Designing a minibinder against PhoU

A lone tryptophan sits in a loop at this site, beside helices that display leucines and isoleucines among charged side chains. The target was the phosphate-specific transport system accessory protein PhoU from an Actinomycetota bacterium, possibly a single domain of it. Every structure and binding outcome described here came from computational prediction, not measurement.

Target sequence: MRSVFQDELDSVSQSLVDLTSMVSHSMSQATKAILNCDLNLAQEVIASDERIDEYQHDIDARIIDIIARQQPVASDLRALVTALRMGSDLERMGDLAHHVAKIARLRHPNAAVPAELVQTITEMGLAAVKITDKTGVVIATRDTDMALEVERDDDEIDNLHRQLIGILIEPNWKYGIETAIDLTLLGRYYERYADHAVSISRRVYFLVTGKYAS

Starting binder sequence: DENAALEAKEPDPDLRKLYRIRGQFRKLLREQNALIANGGSPAALQAVYDKMMAVYAKLKALRMEMKARQ

Modelled complex:
Amino acid sequence: MRSVFQDELDSVSQSLVDLTSMVSHSMSQATKAILNCDLNLAQEVIASDERIDEYQHDIDARIIDIIARQQPVASDLRALVTALRMGSDLERMGDLAHHVAKIARLRHPNAAVPAELVQTITEMGLAAVKITDKTGVVIATRDTDMALEVERDDDEIDNLHRQLIGILIEPNWKYGIETAIDLTLLGRYYERYADHAVSISRRVYFLVTGKYAS
Amino acid sequence: DENAALEAKEPDPDLRKLYRIRGQFRKLLREQNALIANGGSPAALQAVYDKMMAVYAKLKALRMEMKARQ
Repeated sequence: MRSVFQDELDSVSQSLVDLTSMVSHSMSQATKAILNCDLNLAQEVIASDERIDEYQHDIDARIIDIIARQQPVASDLRALVTALRMGSDLERMGDLAHHVAKIARLRHPNAAVPAELVQTITEMGLAAVKITDKTGVVIATRDTDMALEVERDDDEIDNLHRQLIGILIEPNWKYGIETAIDLTLLGRYYERYADHAVSISRRVYFLVTGKYAS
Repeated sequence: DENAALEAKEPDPDLRKLYRIRGQFRKLLREQNALIANGGSPAALQAVYDKMMAVYAKLKALRMEMKARQ
């Protein structure tokens, strides 16, 4: 028999999954915008940040209302606190996608990504979307094996980030200072984005097992 | 300034430094563009270029620090 609390917790979890989908879509579109020099798409992503922020704030308000009304203790309180922190991670991931789109807008009509780095940024974008979508499944199912997969999937983004930095520090960099700054920011945005996805998966793993992943 | 606003609220120290660097560079880029448009002297253009190279040195140092932590 399901309690009112469990029904409300399931509703919060579904809202977090919905937010994950919104964030994943934002990063996919931001990456497309910067690779294609697409001003209209960049502006759509930037505008969508308000919707992501509002959705996250609504989730927070609902969690606080549940705590006030039902005064959960022990593991029930822990689940709601975990949900608050995952919502915060997702909001920051949406903000990072927004910043990627802002680089595309800033550089338009010029390309922010030189031709030799297009493949690296394409792969970073695909990896970021993949890790976000998998994070959504982790939230929905509390699958601890998949939570560990998210941590391993972060290695792909880390490797791509190292490749990007390696090219940027070469003495024969020929694309100018502005491009070097923007690509350094871009790499850090993807790295931070993935770090938040890993944080969500670690939170779920701990919630289910009582242990940190090893 | 957008970079200053981003820097002020950014918890990640690497991003804070990058926003400061971007702000410094964009100010210099505006100065360079104004000098070119108004026929600035070779000495004035060289002074702006030297400052841009100093900003690039800061970026290079930061990237080396970031790579070392990998």

The 70-residue binder met the target mainly through its second and third helices. Each variant carried one change and was compared with the parent, the best design up to that point.

D14Y gave a predicted loss. In the parent, D14 near the start of helix 2 lay against target R188 and formed a salt bridge with it. Tyrosine can stack on arginine but cannot balance its charge, which may explain why this variant could not be placed reliably on the target.

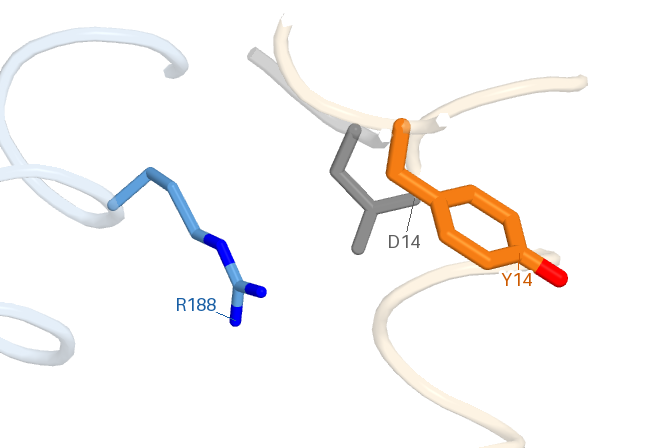
D14Y overlaid on the parent's pose near target R188, with the old side chain in gray, the new one in orange and target residues in blue. The close-ups each come from a single predicted structure, whose polar contacts are dashed; the text goes by what most predictions agree on, which may be fewer bonds.

R22I brought a large predicted loss. The helix 2 arginine had rested against target I181 and L185, and the variant had no dependable binding mode. Although those neighbors are hydrophobic, a short, branched isoleucine probably could not replace arginine's long reach and charged tip.

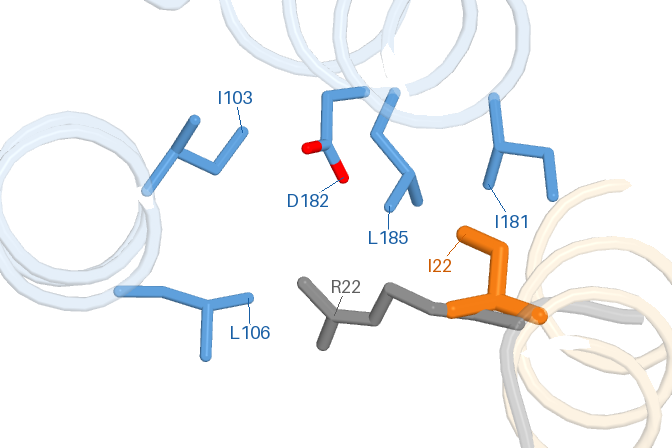
R22I overlaid on the parent's pose near target I181, D182 and L185.

With L18F, the result was a predicted loss. Binder L18 had sat against target T184 and L185 from helix 2. The variant's placement was uncertain, but the rigid ring may have been too bulky for a space that suited leucine.

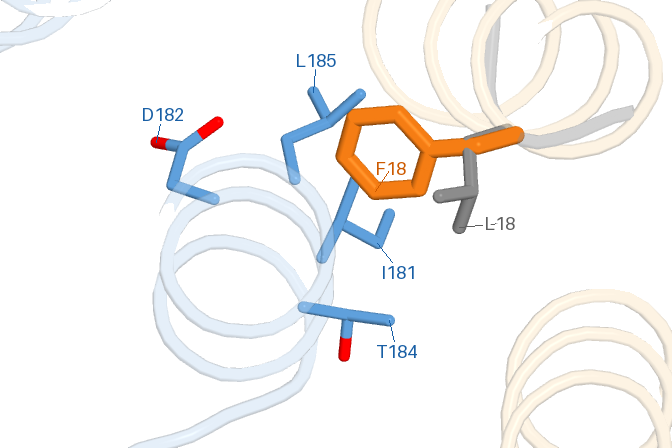
L18F overlaid on the parent's pose near target T184 and L185.

F25E produced a large predicted loss. F25, farther along helix 2, had covered target I177, E178 and I181. No convincing complex emerged with glutamate, which would presumably remove that nonpolar cover and set a negative charge beside E178.

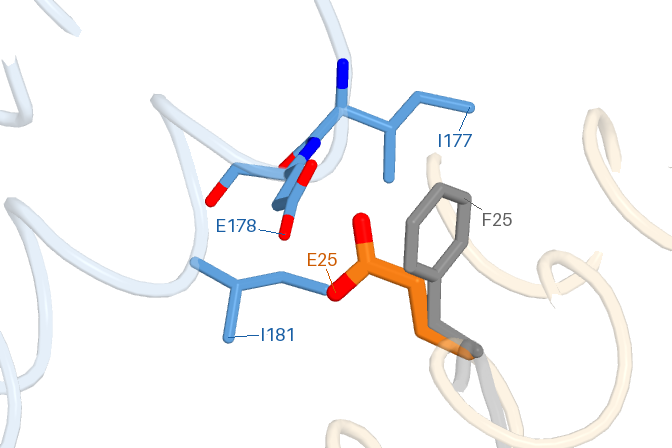
F25E overlaid on the parent's pose near target I177, E178 and I181.

K67L produced a large predicted gain and became the parent. Near the end of helix 3, lysine had contacted target I165, whereas leucine met both I165 and R162. Leucine likely suited the isoleucine and the arginine's hydrocarbon stem, while also removing a positive charge near R162.

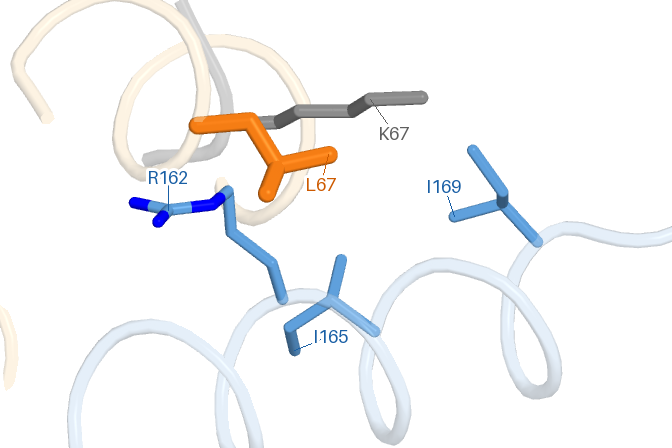
K67L beside target R162, I165 and I169.

D12S led to a large predicted loss. From the loop before helix 2, D12 had formed a salt bridge with target R188. Serine is polar but neutral, and without that charge pair the binder's position on the target became uncertain.

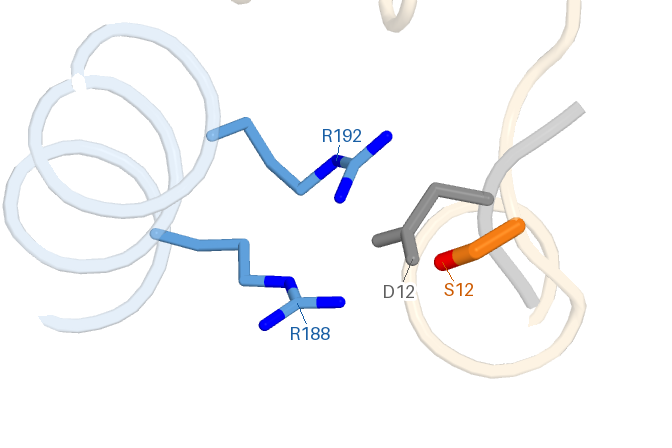
D12S overlaid on the parent's pose near target R188 and R192.

At the same position, D12M also gave a large predicted loss. Methionine offered a longer, nonpolar side chain in place of the salt bridge to R188, and again no reliable arrangement was found. Together, these variants suggested that the loop needed a negative charge here.

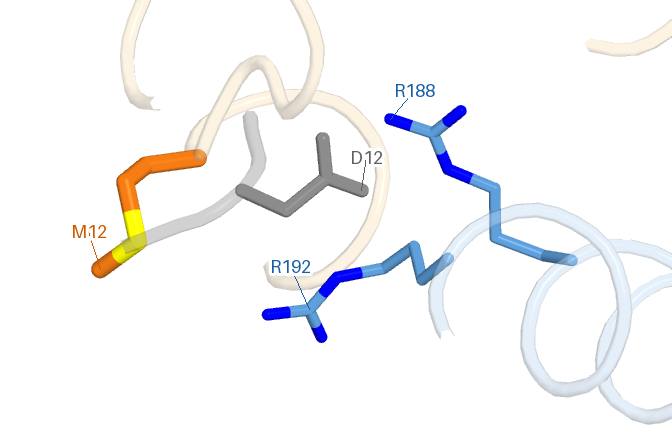
D12M with target R188 and R192.

A large predicted loss followed Y19T. The helix 2 tyrosine had lain against target L185 and Y189 and hydrogen-bonded to the latter. The variant lacked a trustworthy pose; threonine retains a hydroxyl, but was probably too short to supply either the bond or the ring's packing.

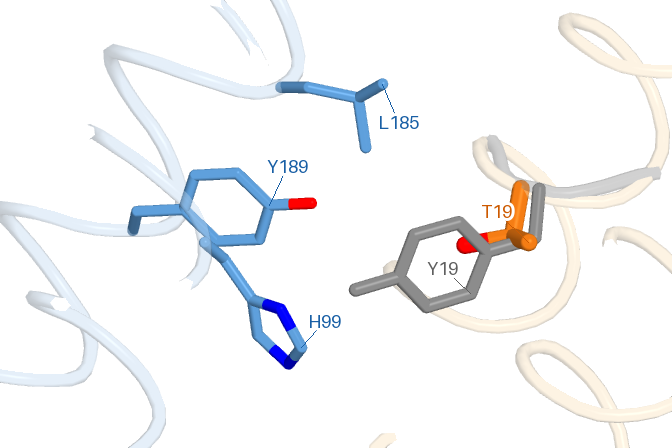
Y19T overlaid on the parent's pose near target H99, L185 and Y189.

Y56F yielded a predicted gain and was carried forward alongside K67L. In helix 3, tyrosine had touched target I177; phenylalanine kept that contact and also met W173, the loop tryptophan. Dropping the hydroxyl may have let the ring settle into this nonpolar corner. The gain came even though binder E10 lost a salt bridge to target R92.

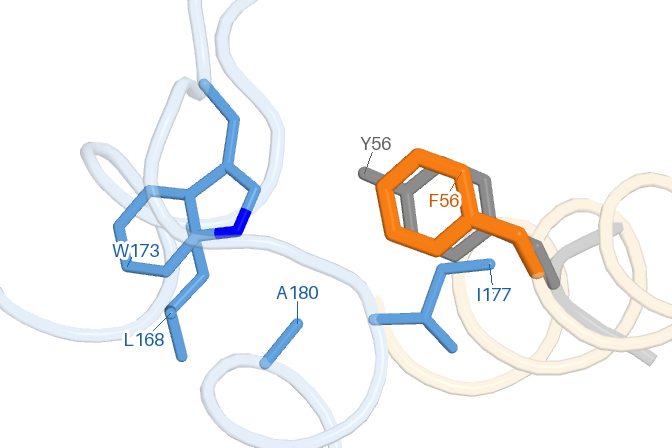
Y56F beside target L168, W173, I177 and A180.

L15V resulted in a large predicted loss. Leucine in helix 2 had reached target R188 and Y189, but valine reached only R188. Binder Y19 also lost its packing against Y189, and L59 and R63 lost theirs against T184 and I165, respectively, although M66 gained contact with T184. The shorter side chain appeared to unsettle the fit of both helices.

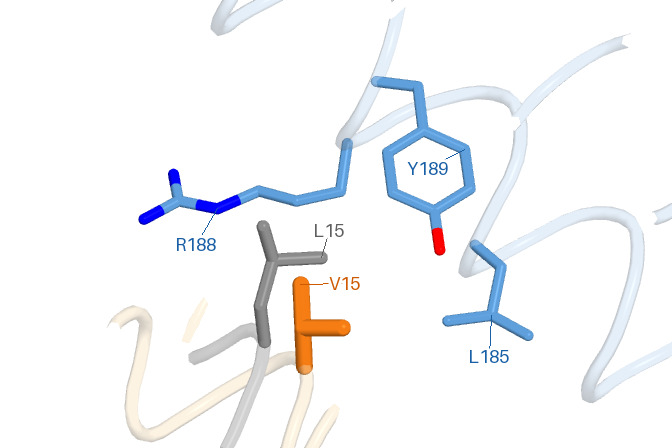
L15V beside target L185, R188 and Y189.

For L59W, the outcome was a large predicted loss. L59 in helix 3 had nestled against target A180, I181 and T184. Tryptophan kept A180 and I181, reached L168 and hydrogen-bonded to T184, while binder M66 replaced R63 in packing against T184. The new contacts did not account for the loss, though the large ring may have crowded the interface.

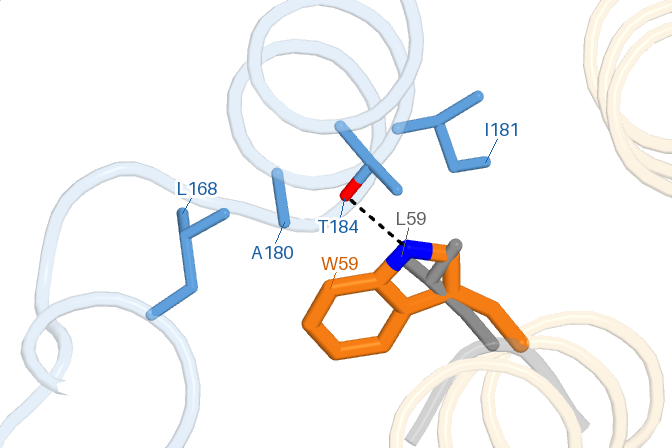
L59W beside target L168, A180, I181 and T184.

R22E caused a large predicted loss. In this parent, R22 formed a salt bridge with target D182 as well as lying against I181 and L185. Glutamate would be expected to repel D182, and the variant could not be positioned with confidence. Taken with R22I, this pointed to a need for both length and positive charge.

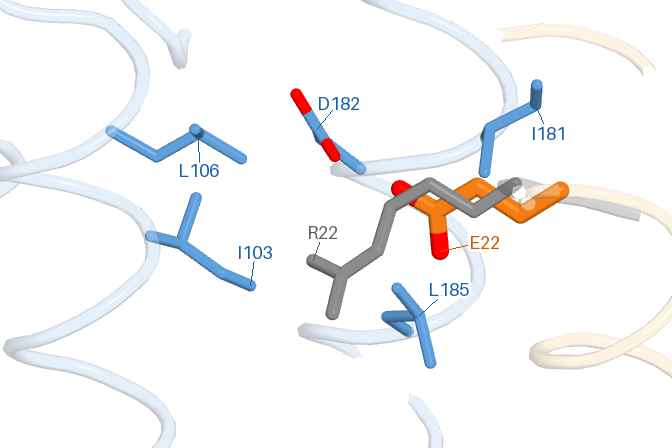
R22E overlaid on the parent's pose near target I181, D182 and L185.

L67A gave a predicted loss. Leucine had covered target R162 and I165, whereas alanine only grazed I165, and a new contact between binder M53 and target I177 did not compensate. Since alanine is also uncharged, leucine's benefit probably came at least partly from its nonpolar bulk.

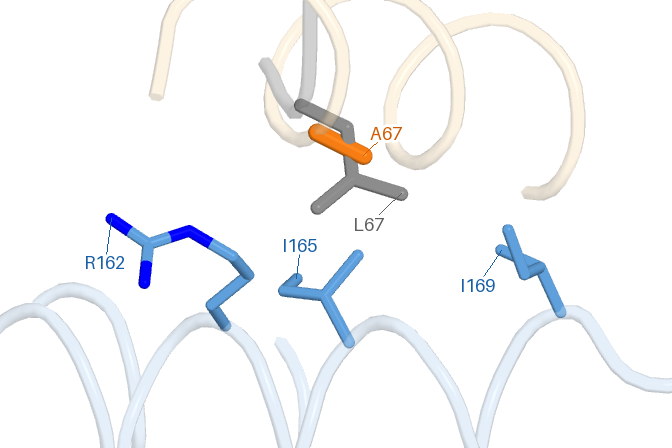
L67A beside target R162, I165 and I169.

L59K came with a large predicted loss. Lysine would bring a charge into the largely nonpolar space that leucine had filled between target A180, I181 and T184. The cost of burying it may be why no credible complex was obtained.

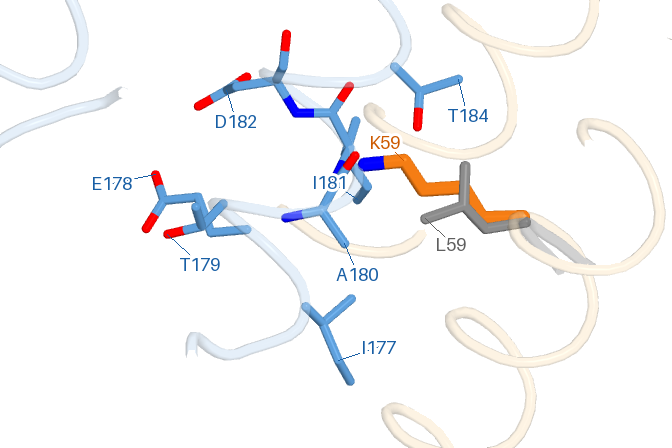
L59K overlaid on the parent's pose near target A180, I181 and T184.

L59F likewise produced a large predicted loss. Phenylalanine retained target A180 and I181 but lost T184. On helix 2, binder I21 and F25 came away from I181, and R22 from L185, despite new contacts from E2 to target R105 and L106 and from R22 to L106. With both aromatics and lysine faring poorly, this position seemed to require leucine's size as well as its hydrophobicity.

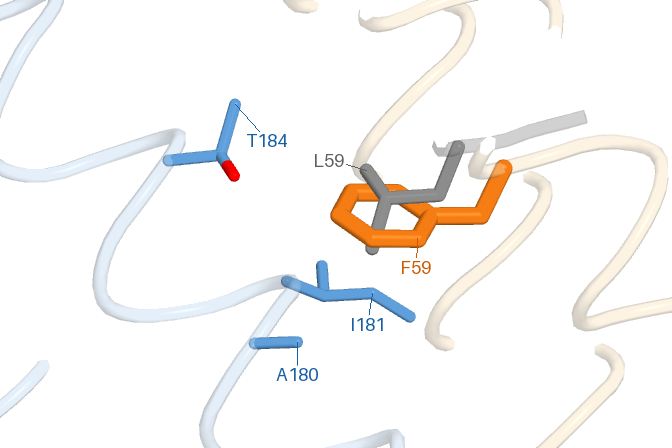
L59F beside target A180, I181 and T184.

R63E delivered a predicted gain and joined Y56F/K67L in the parent. The helix 3 arginine had contacted target I165, L168, I169 and T184, with a hydrogen bond to the L168 backbone. Glutamate kept I169 and T184 and hydrogen-bonded to T184 instead. Binder K60 now lay against I169 and bonded to its backbone. This rearranged pairing may have suited the surface better than arginine's wider spread of contacts.

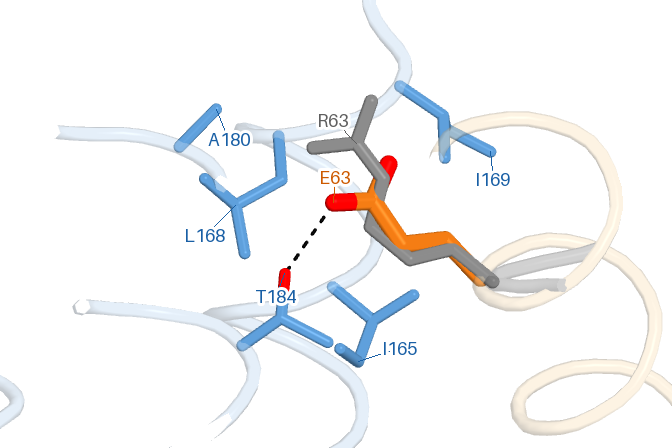
R63E beside target I165, L168, I169, A180 and T184.

L15Q ended in a predicted loss. Glutamine preserved leucine's contacts with target R188 and Y189 and added packing and a hydrogen bond with R192, but binder D12 lost its salt bridge to R192. The neutral bond may have been a poor trade for that charge pair. Together with L15V, the result favored a nonpolar side chain long enough to reach Y189.

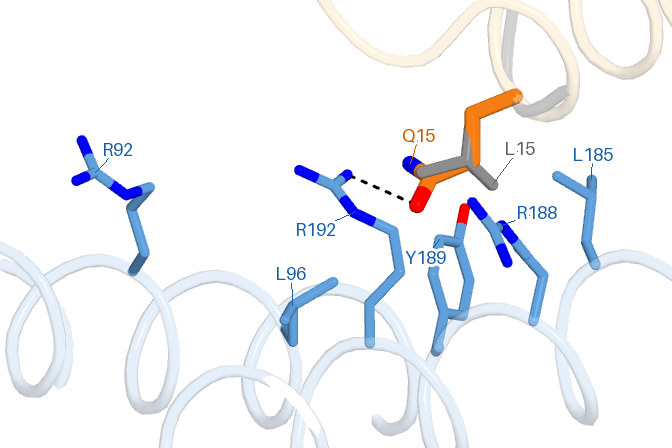
L15Q beside target R188, Y189 and R192.

The best design overall was Y56F/R63E/K67L, with all of its changes in helix 3. It showed a large predicted gain over the start and a confidently modelled interface, in which binder E10 formed salt bridges with target R92 and R192.

Final binder sequence: DENAALEAKEPDPDLRKLYRIRGQFRKLLREQNALIANGGSPAALQAVYDKMMAVFAKLKALEMEMLARQ

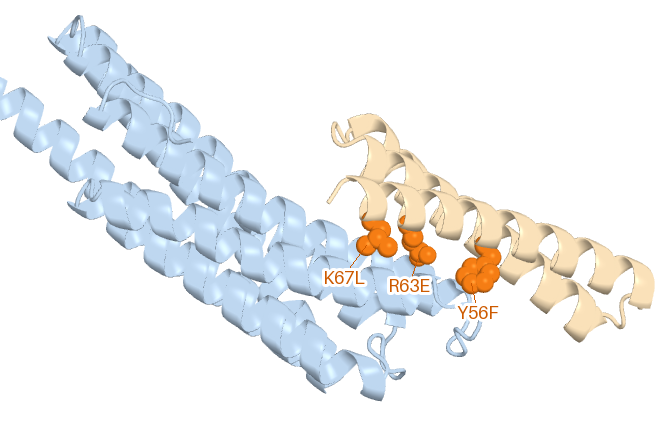
The final complex, with the target in pale blue, the binder in pale orange and the side chains that differ from the start as orange spheres.

The predictions favored a binder that covered the target's hydrophobic strip from I177 through I181 and L185 to Y189 with closely fitting side chains. That meant leucines at binder positions 15, 18 and 59, and aromatics at 19 and 25. Around the strip, they favored acids at binder positions 12 and 14 facing target R188 and R192, and a long, positive side chain at 22 near target D182. Along helix 3, they preferred phenylalanine at 56 against W173, glutamate at 63 bonding to T184, and leucine at 67 against R162 and I165. They weighed against larger rings at 18 or 59, shorter side chains at 15, 19 or 67, a polar residue at 15, charges at 25 or 59, and removing the charges at 12, 14 or 22.